# Side-chain replacements in a minibinder against a leucine-rich repeat protein

The surface covered by the binder was a stretch of strands and adjoining loops on a leucine-rich repeat domain-containing protein from Planctomycetota. The binder was a helical design of 83 residues. All structures were computed rather than measured, so every effect on binding is a prediction.

Target sequence: MAGRKTRELMVTGFVLAAIGLPGCGGPEPDAEAKKVAQWVLKAGGTLTVSGAQRRIQSPADLPSGEFAILTIDLSQRPVRDKDLTNLIGLKNLQRLGLYQTEITDKGLKYLSGLQSLTELELSYTSITDKGLAELVKLKNLQKVYLTGTAVTDEGIKKLKEALPSVTVIRL

Starting binder sequence: NEEAEKEYQEMMKRLHYLMSQLRNVKREEEELGESEESRKEREELERLIEEQMAKIYAHLVEKGLLEKHKEQFSAAVELYYSQ

The binder's first helix ran from the target's Tyr99 and Tyr124, past Asp73, Glu121 and Arg95, to a loop bearing Arg54 and Arg55. Each round made replacements in the current lead, initially the starting design.

## Round 1: Tyr17Pro/Glu28Leu

In the first helix, Tyr17 lay against the target's Gln76 and Tyr99, and Glu28 formed salt bridges with its Arg54 and Arg55. Set against the current lead, Tyr17Pro/Glu28Leu was predicted to be a much weaker binder. No reliable pose emerged. Proline disrupts helices and leucine cannot pair with a charge, so either could have been responsible.

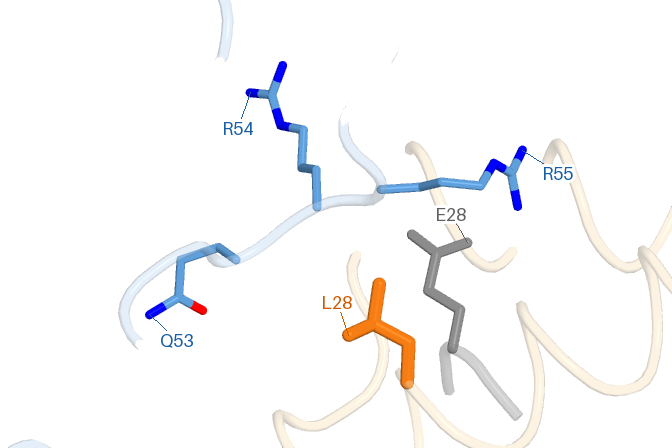
Glu28Leu near the target's Gln53, Arg54 and Arg55, with the old side chain in gray, the new one in orange and target residues in blue. Throughout, dashed lines are the polar contacts of just the one model drawn; the text counts only contacts that most of the models share.

## Round 2: Gln21Leu/Glu31Asp

Gln21 hydrogen-bonded to the target's Asp73, while Glu31, later in the same helix, only grazed its Leu70 and Gln94. Relative to the current lead, the variant was expected to bind far worse. The complex could not be modeled with confidence. Leaving Asp73 beside a nonpolar leucine was a plausible cause, although neither replacement was tested alone.

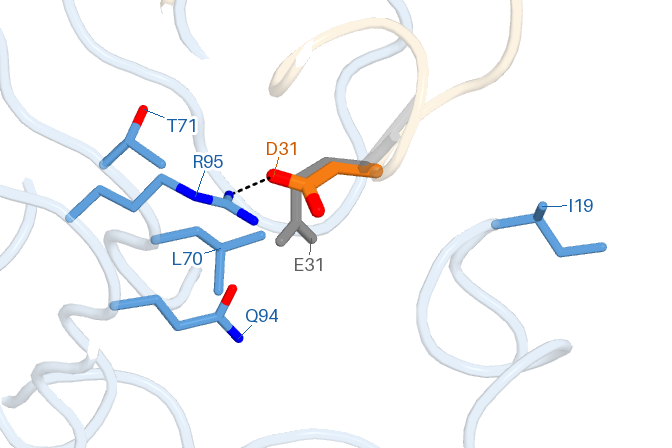
Glu31Asp with the target's Leu70, Gln94 and Arg95.

## Round 3: Arg27Ala

Arg27, in the first helix, rested against the target's Arg95. With Arg27Ala, predicted affinity rose sharply, and the variant became the current lead. The alanine hardly reached Arg95. It probably relieved repulsion between two positive side chains, while also suiting the helix.

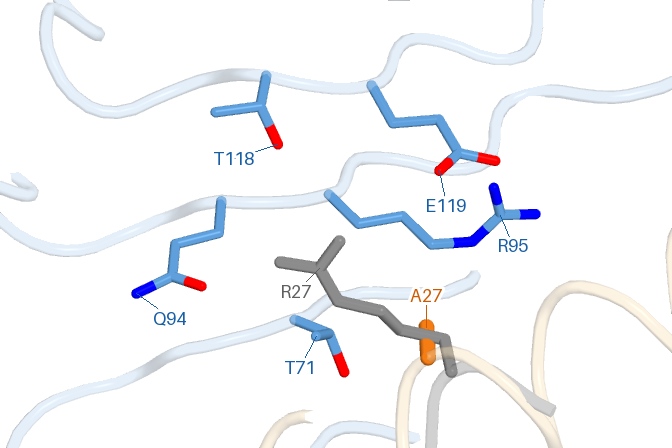
Arg27Ala with the target's Gln94, Arg95 and Glu119.

## Round 4: Ser20Phe

Ser20, in the first helix, hydrogen-bonded to the target's Glu121. In the models, Ser20Phe appeared to compromise binding severely. The ring met the target's Ser75, Tyr99 and Glu121, but the hydrogen bond was gone and the binder's His16 no longer lay against the target's Tyr124. The larger side chain may have been hard to accommodate one turn from that histidine.

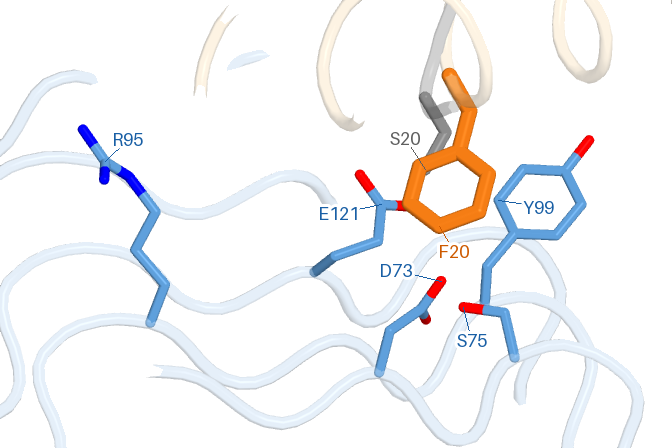
Ser20Phe with the target's Ser75, Tyr99 and Glu121.

## Round 5: Tyr17Asp/Glu37Pro

Tyr17 contacted the target's Gln76 and Tyr99, and Glu37, in the second helix, touched its Arg54. The Tyr17Asp/Glu37Pro variant was a far weaker predicted binder than the current lead. Asp17 hydrogen-bonded to Gln76 and still touched Tyr99, and Pro37 stayed against Arg54, but the binder's Arg23 lost its hydrogen bond to the target's Tyr145. Loss of the aromatic ring or strain from proline could have contributed.

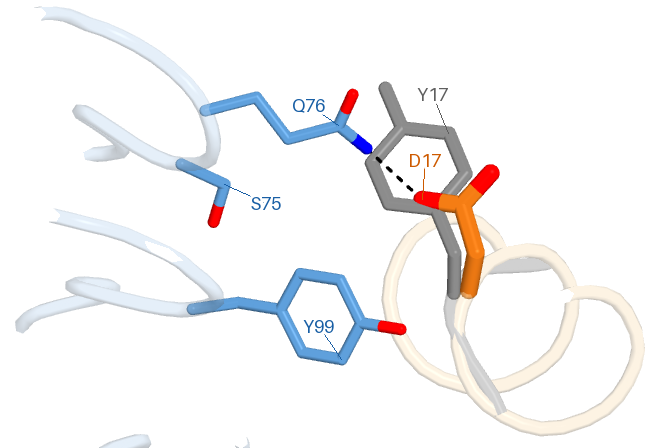
Tyr17Asp with the target's Ser75, Gln76 and Tyr99.

## Round 6: His16Val/Ser20Phe

His16 hydrogen-bonded to the target's Tyr124 and also touched its Thr147 and Leu171, while Ser20 bonded to its Glu121. Compared with the current lead, His16Val/Ser20Phe was predicted to bind better, and both replacements were carried forward.

Val16 lay against the target's Tyr99 and Tyr124, and Phe20 settled over its Asp73, Gly97, Tyr99 and Glu121. Gln72, in the binder's third helix, gained a hydrogen bond to the backbone of the target's Leu171. Because Ser20Phe alone had fared badly in the same background, the smaller valine probably allowed the ring to seat differently. His16Val was never tested alone.

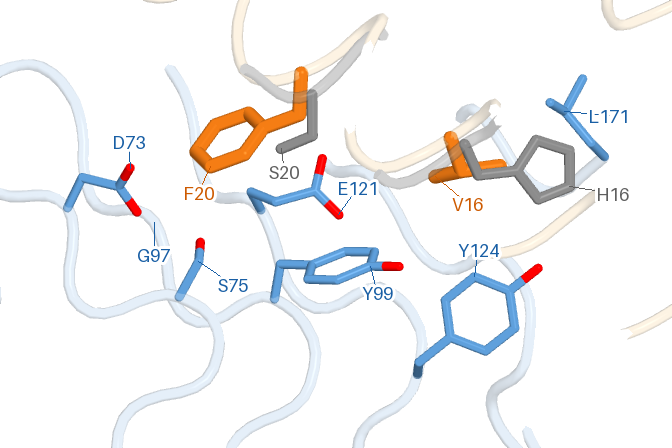
His16Val/Ser20Phe with the target's Asp73, Gly97, Tyr99, Glu121 and Tyr124.

## Round 7: Val25His

Val25, in the first helix, made only glancing contact with the target's Arg55. Predicted affinity fell steeply with Val25His. The histidine found no stable partner on the target, and the binder's Asn24 lost its hydrogen bond to the target's Asp73. The bulkier residue may have shifted the helix, but the contacts did not fully explain so large an effect.

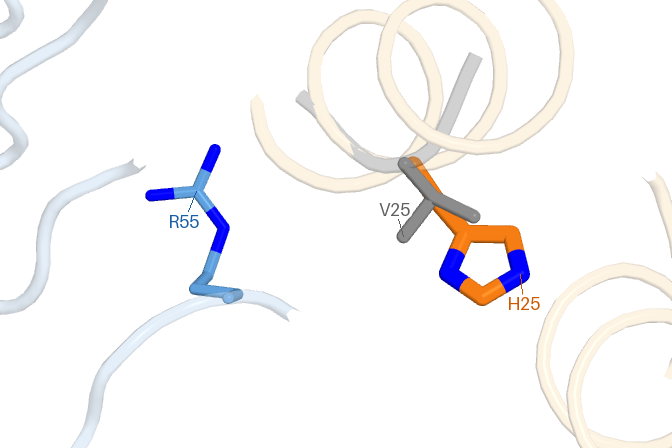
Val25His with the target's Arg55.

## Round 8: Glu28Asp

Glu28 formed salt bridges with the target's Arg54 and Arg55 and hydrogen-bonded to the Arg55 backbone. Glu28Asp appeared neutral for modeled binding and was not retained. The shorter aspartate kept only the Arg55 salt bridge, and the binder's Glu41 lost its own bridge to that residue. Keeping the negative charge seemed to matter more than the exact pairing.

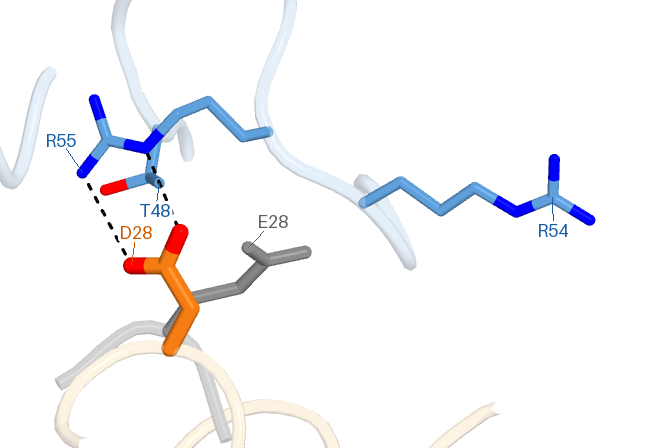
Glu28Asp with the target's Thr48, Arg54 and Arg55.

## Round 9: Glu41Gln

From the second helix, Glu41 formed salt bridges with the target's Arg54 and Arg55. Against the current lead, Glu41Gln was computed to be a weaker binder. The glutamine held no lasting contact with the target. Since it is nearly the same size as glutamate, the missing charge was the likely cause.

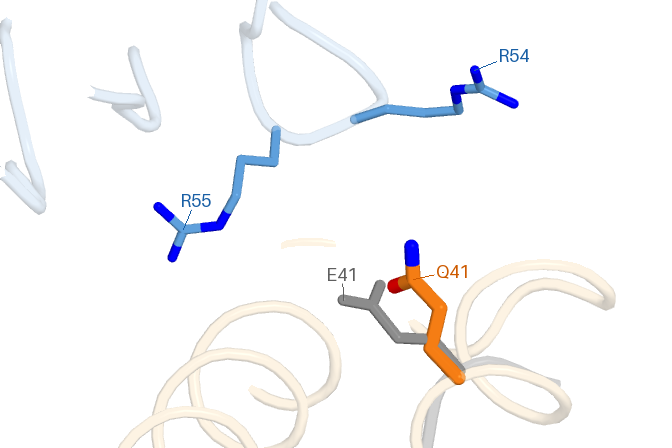
Glu41Gln with the target's Arg54 and Arg55.

## Round 10: Tyr17Lys

In the current lead, Tyr17 still lay against the target's Gln76 and Tyr99. Tyr17Lys was expected to bind worse than that design. Lysine touched both residues and added a hydrogen bond to Gln76, but the binder's Gln21 and Asn24 lost their bonds to the target's Asp73 and Arg95, respectively. A flexible chain may have steadied the helix less well than a flat ring.

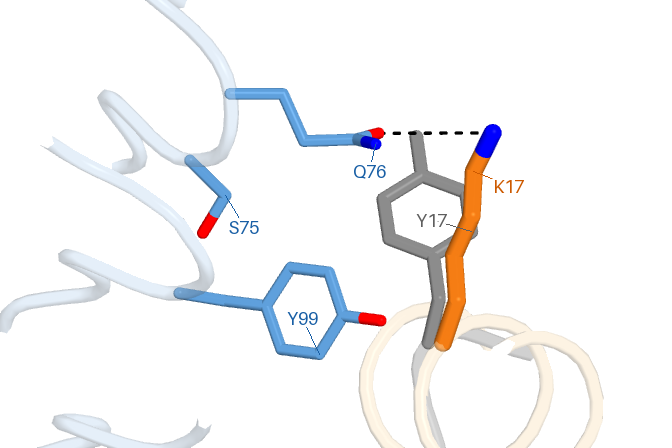
Tyr17Lys with the target's Ser75, Gln76 and Tyr99.

## Round 11: Tyr17Asn/Gln72Ile

This round replaced Tyr17, beside the target's Gln76 and Tyr99, together with Gln72, which bonded to the backbone of its Leu171. Predicted affinity dropped markedly. Asn17 reached only Tyr99, Ile72 merely brushed Leu171, and the binder's Gln21 again lost its bond to the target's Asp73. Both the smaller residue at 17 and isoleucine's inability to form a side-chain hydrogen bond could have contributed.

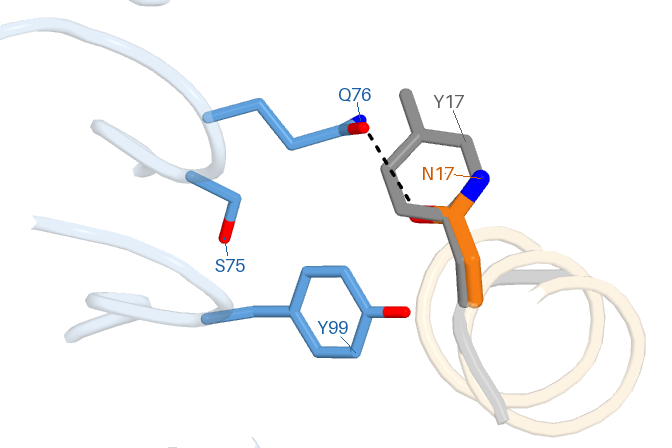
Tyr17Asn with the target's Ser75, Gln76 and Tyr99.

## Round 12: Glu31Leu/Glu37Gly

Glu31 sat at the fringe of the target's Leu70 and Gln94, and Glu37 leaned on its Arg54. In the models, Glu31Leu/Glu37Gly appeared to boost binding, and the variant became the current lead. Leu31 rested against Leu70, Gly37 had little contact with Arg54, and the binder's Glu28 moved against that arginine. The hydrophobic pairing of two leucines was an attractive explanation, though it was not separated from the effect of glycine.

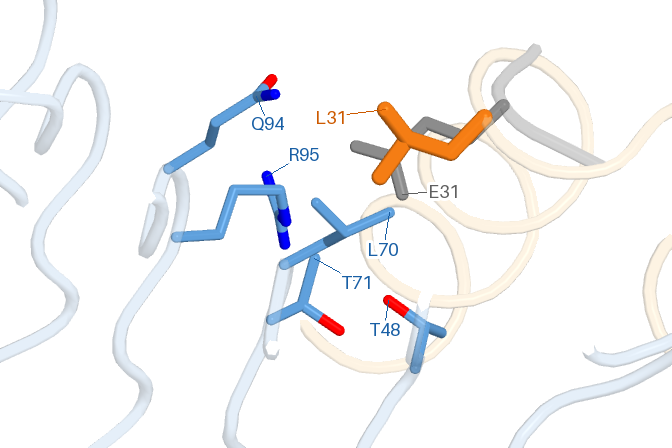
Glu31Leu with the target's Thr48, Leu70 and Gln94.

## Round 13: Leu31Met/Leu32Pro

At the end of the first helix, Leu31 touched the target's Leu70, and Leu32 its Thr48 and Arg54. Leu31Met/Leu32Pro was predicted to be a much weaker binder than the current lead. Met31 contacted Thr48 instead of Leu70, and Pro32 only skimmed the target's Gln53. Both leucines' original contacts were thus lost, and proline may also have distorted the helix end.

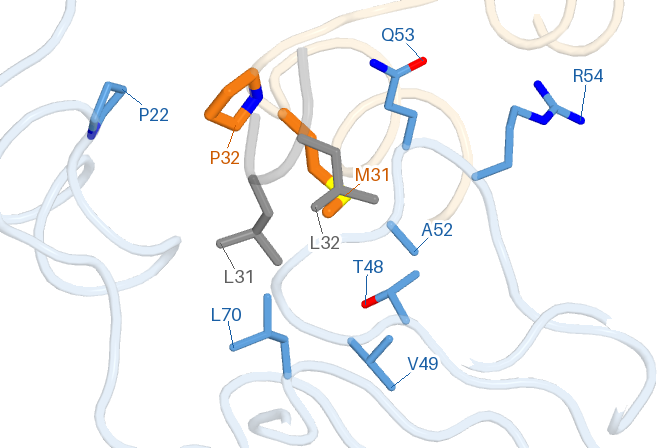
Leu31Met/Leu32Pro with the target's Thr48, Gln53, Arg54 and Leu70.

## Round 14: Lys13Arg/Arg23Gly

In the first helix, Lys13 touched the target's Tyr124 and made a backbone hydrogen bond to its Tyr99. Arg23 paired with the target's Glu121 and Tyr145 but sat close to its positive Arg95. Relative to the current lead, Lys13Arg/Arg23Gly was predicted to bind about the same, and it was not adopted.

Arg13 preserved the lysine's contacts. Gly23 gave up both partners, while the binder's Phe20 gained contact with Arg95. This, along with relief of charge repulsion, may have offset the loss.

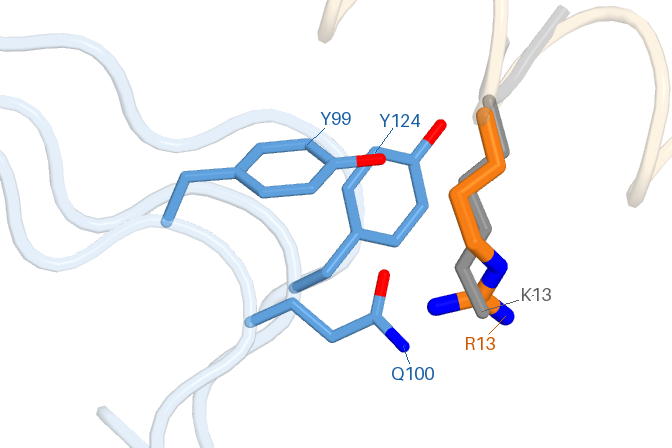
Lys13Arg with the target's Tyr99, Gln100 and Tyr124.

## Round 15: Arg23Trp/Leu79Trp

Arg23 bonded to the target's Glu121 and Tyr145, and Leu79, in the third helix, lay against its Ile169 and Leu171. With Arg23Trp/Leu79Trp, predicted affinity went down. Trp23 touched Tyr145 without the polar bonds, and Trp79 reached the same residues as leucine. Since glycine at 23 had been tolerated alongside Arg13, added bulk at either site was a likelier cause than the lost salt bridge alone.

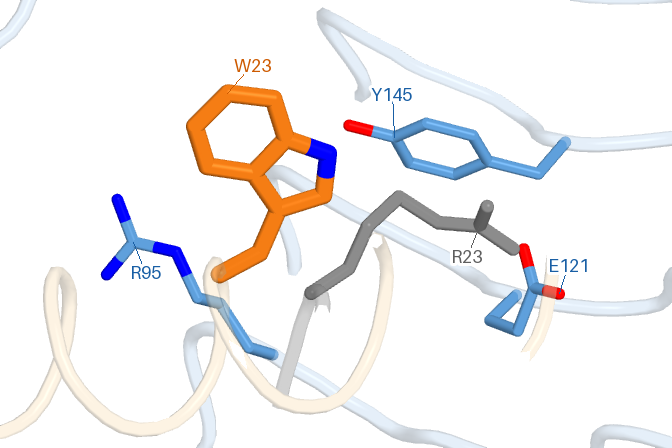
Arg23Trp with the target's Arg95, Glu121 and Tyr145.

## Round 16: Leu31Ala/Glu41Arg

Leu31 contacted the target's Leu70, and Glu41 paired with its Arg54 and Arg55. Leu31Ala/Glu41Arg appeared to weaken modeled binding greatly. Neither new residue kept a steady hold on the target, and the binder's Glu28 lost its salt bridge to Arg54. Alanine was probably too short to reach Leu70, while arginine brought a like charge toward a positive loop.

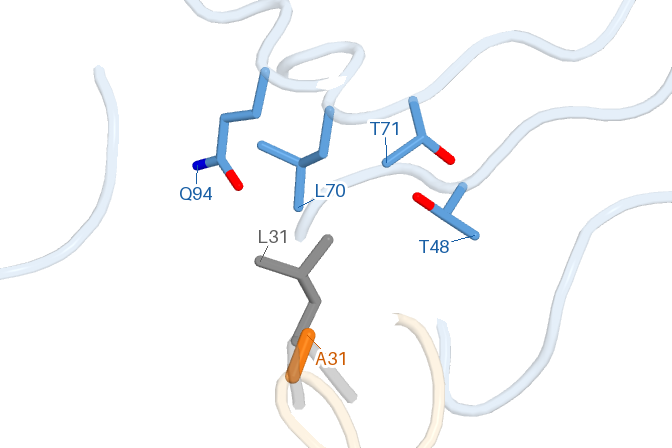
Leu31Ala with the target's Thr48, Leu70 and Gln94.

## Round 17: Leu32Phe

Leu32 lay against the target's Thr48 and Arg54. Set beside the current lead, Leu32Phe was predicted to be an equivalent binder and was not kept. The ring retained those contacts and extended to the target's Ile19, Ala52 and Gln53. The site evidently had room for it, but the contacts did not explain why wider coverage brought no gain.

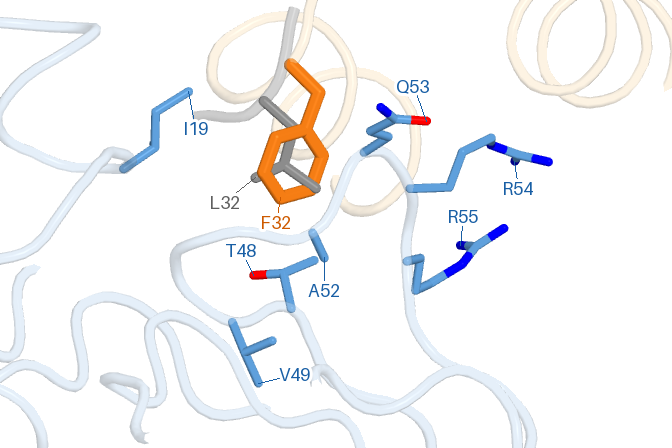
Leu32Phe with the target's Ile19, Thr48, Ala52, Gln53 and Arg54.

## Round 18: Lys13Tyr/Ser35Tyr

Lys13 contacted the target's Tyr99 and Tyr124, while Ser35, in the loop after the first helix, scarcely met its Arg54. Relative to the current lead, Lys13Tyr/Ser35Tyr was computed to bind worse. Tyr13 added a hydrogen bond to the target's Gln100, and Tyr35 rested on Arg54. However, the binder's Gln21 lost its bond to the target's Asp73, suggesting that gains at the edges had disturbed the center.

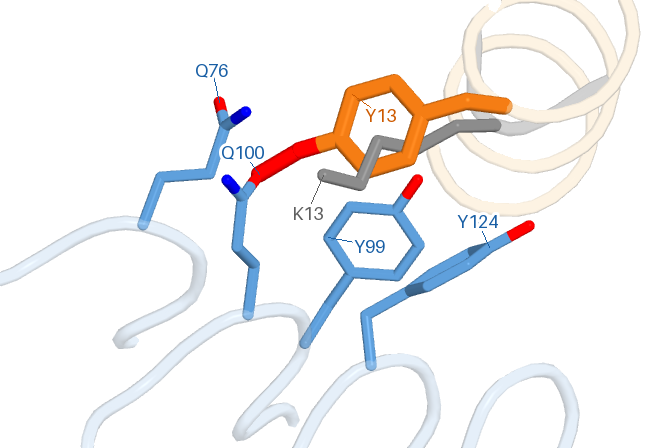
Lys13Tyr with the target's Tyr99, Gln100 and Tyr124.

## The final design and what the target favors

The best design came from round 12 and carried His16Val/Ser20Phe/Arg27Ala/Glu31Leu/Glu37Gly. It was predicted to bind far better than the starting design, with a confidently modeled interface.

Final binder sequence: NEEAEKEYQEMMKRLVYLMFQLRNVKAEEELLGESEGSRKEREELERLIEEQMAKIYAHLVEKGLLEKHKEQFSAAVELYYSQ

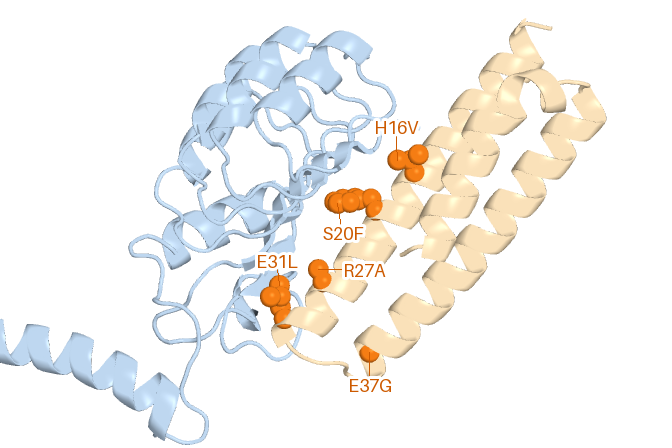
The whole final complex, with the target in pale blue, the binder in pale orange and side chains that differ from the start as orange spheres.

The predictions favored an interface carried mainly by the first helix. Around the target's Tyr99 and Tyr124, they favored tyrosine at binder position 17 and phenylalanine at 20, the latter only when accompanied by valine at 16. In the center, the binder's Gln21 and Asn24 supplied hydrogen bonds to the target's Asp73, and a small, uncharged residue at 27 suited its Arg95.

Farther along, the models favored acidic residues at binder positions 28 and 41 for the target's Arg54 and Arg55, leucine at 31 (tested alongside Gly37) for its Leu70, and leucine or phenylalanine at 32. The binder's Gln72 and Leu79 secured the edge at the target's Leu171.

The predictions argued against arginine at 27, loss of the negative charge at 41, histidine at 25 and, less directly, proline in the helices or tryptophan at 23 and 79 together. They did not reliably reward extra contacts, particularly when central hydrogen bonds were lost in exchange.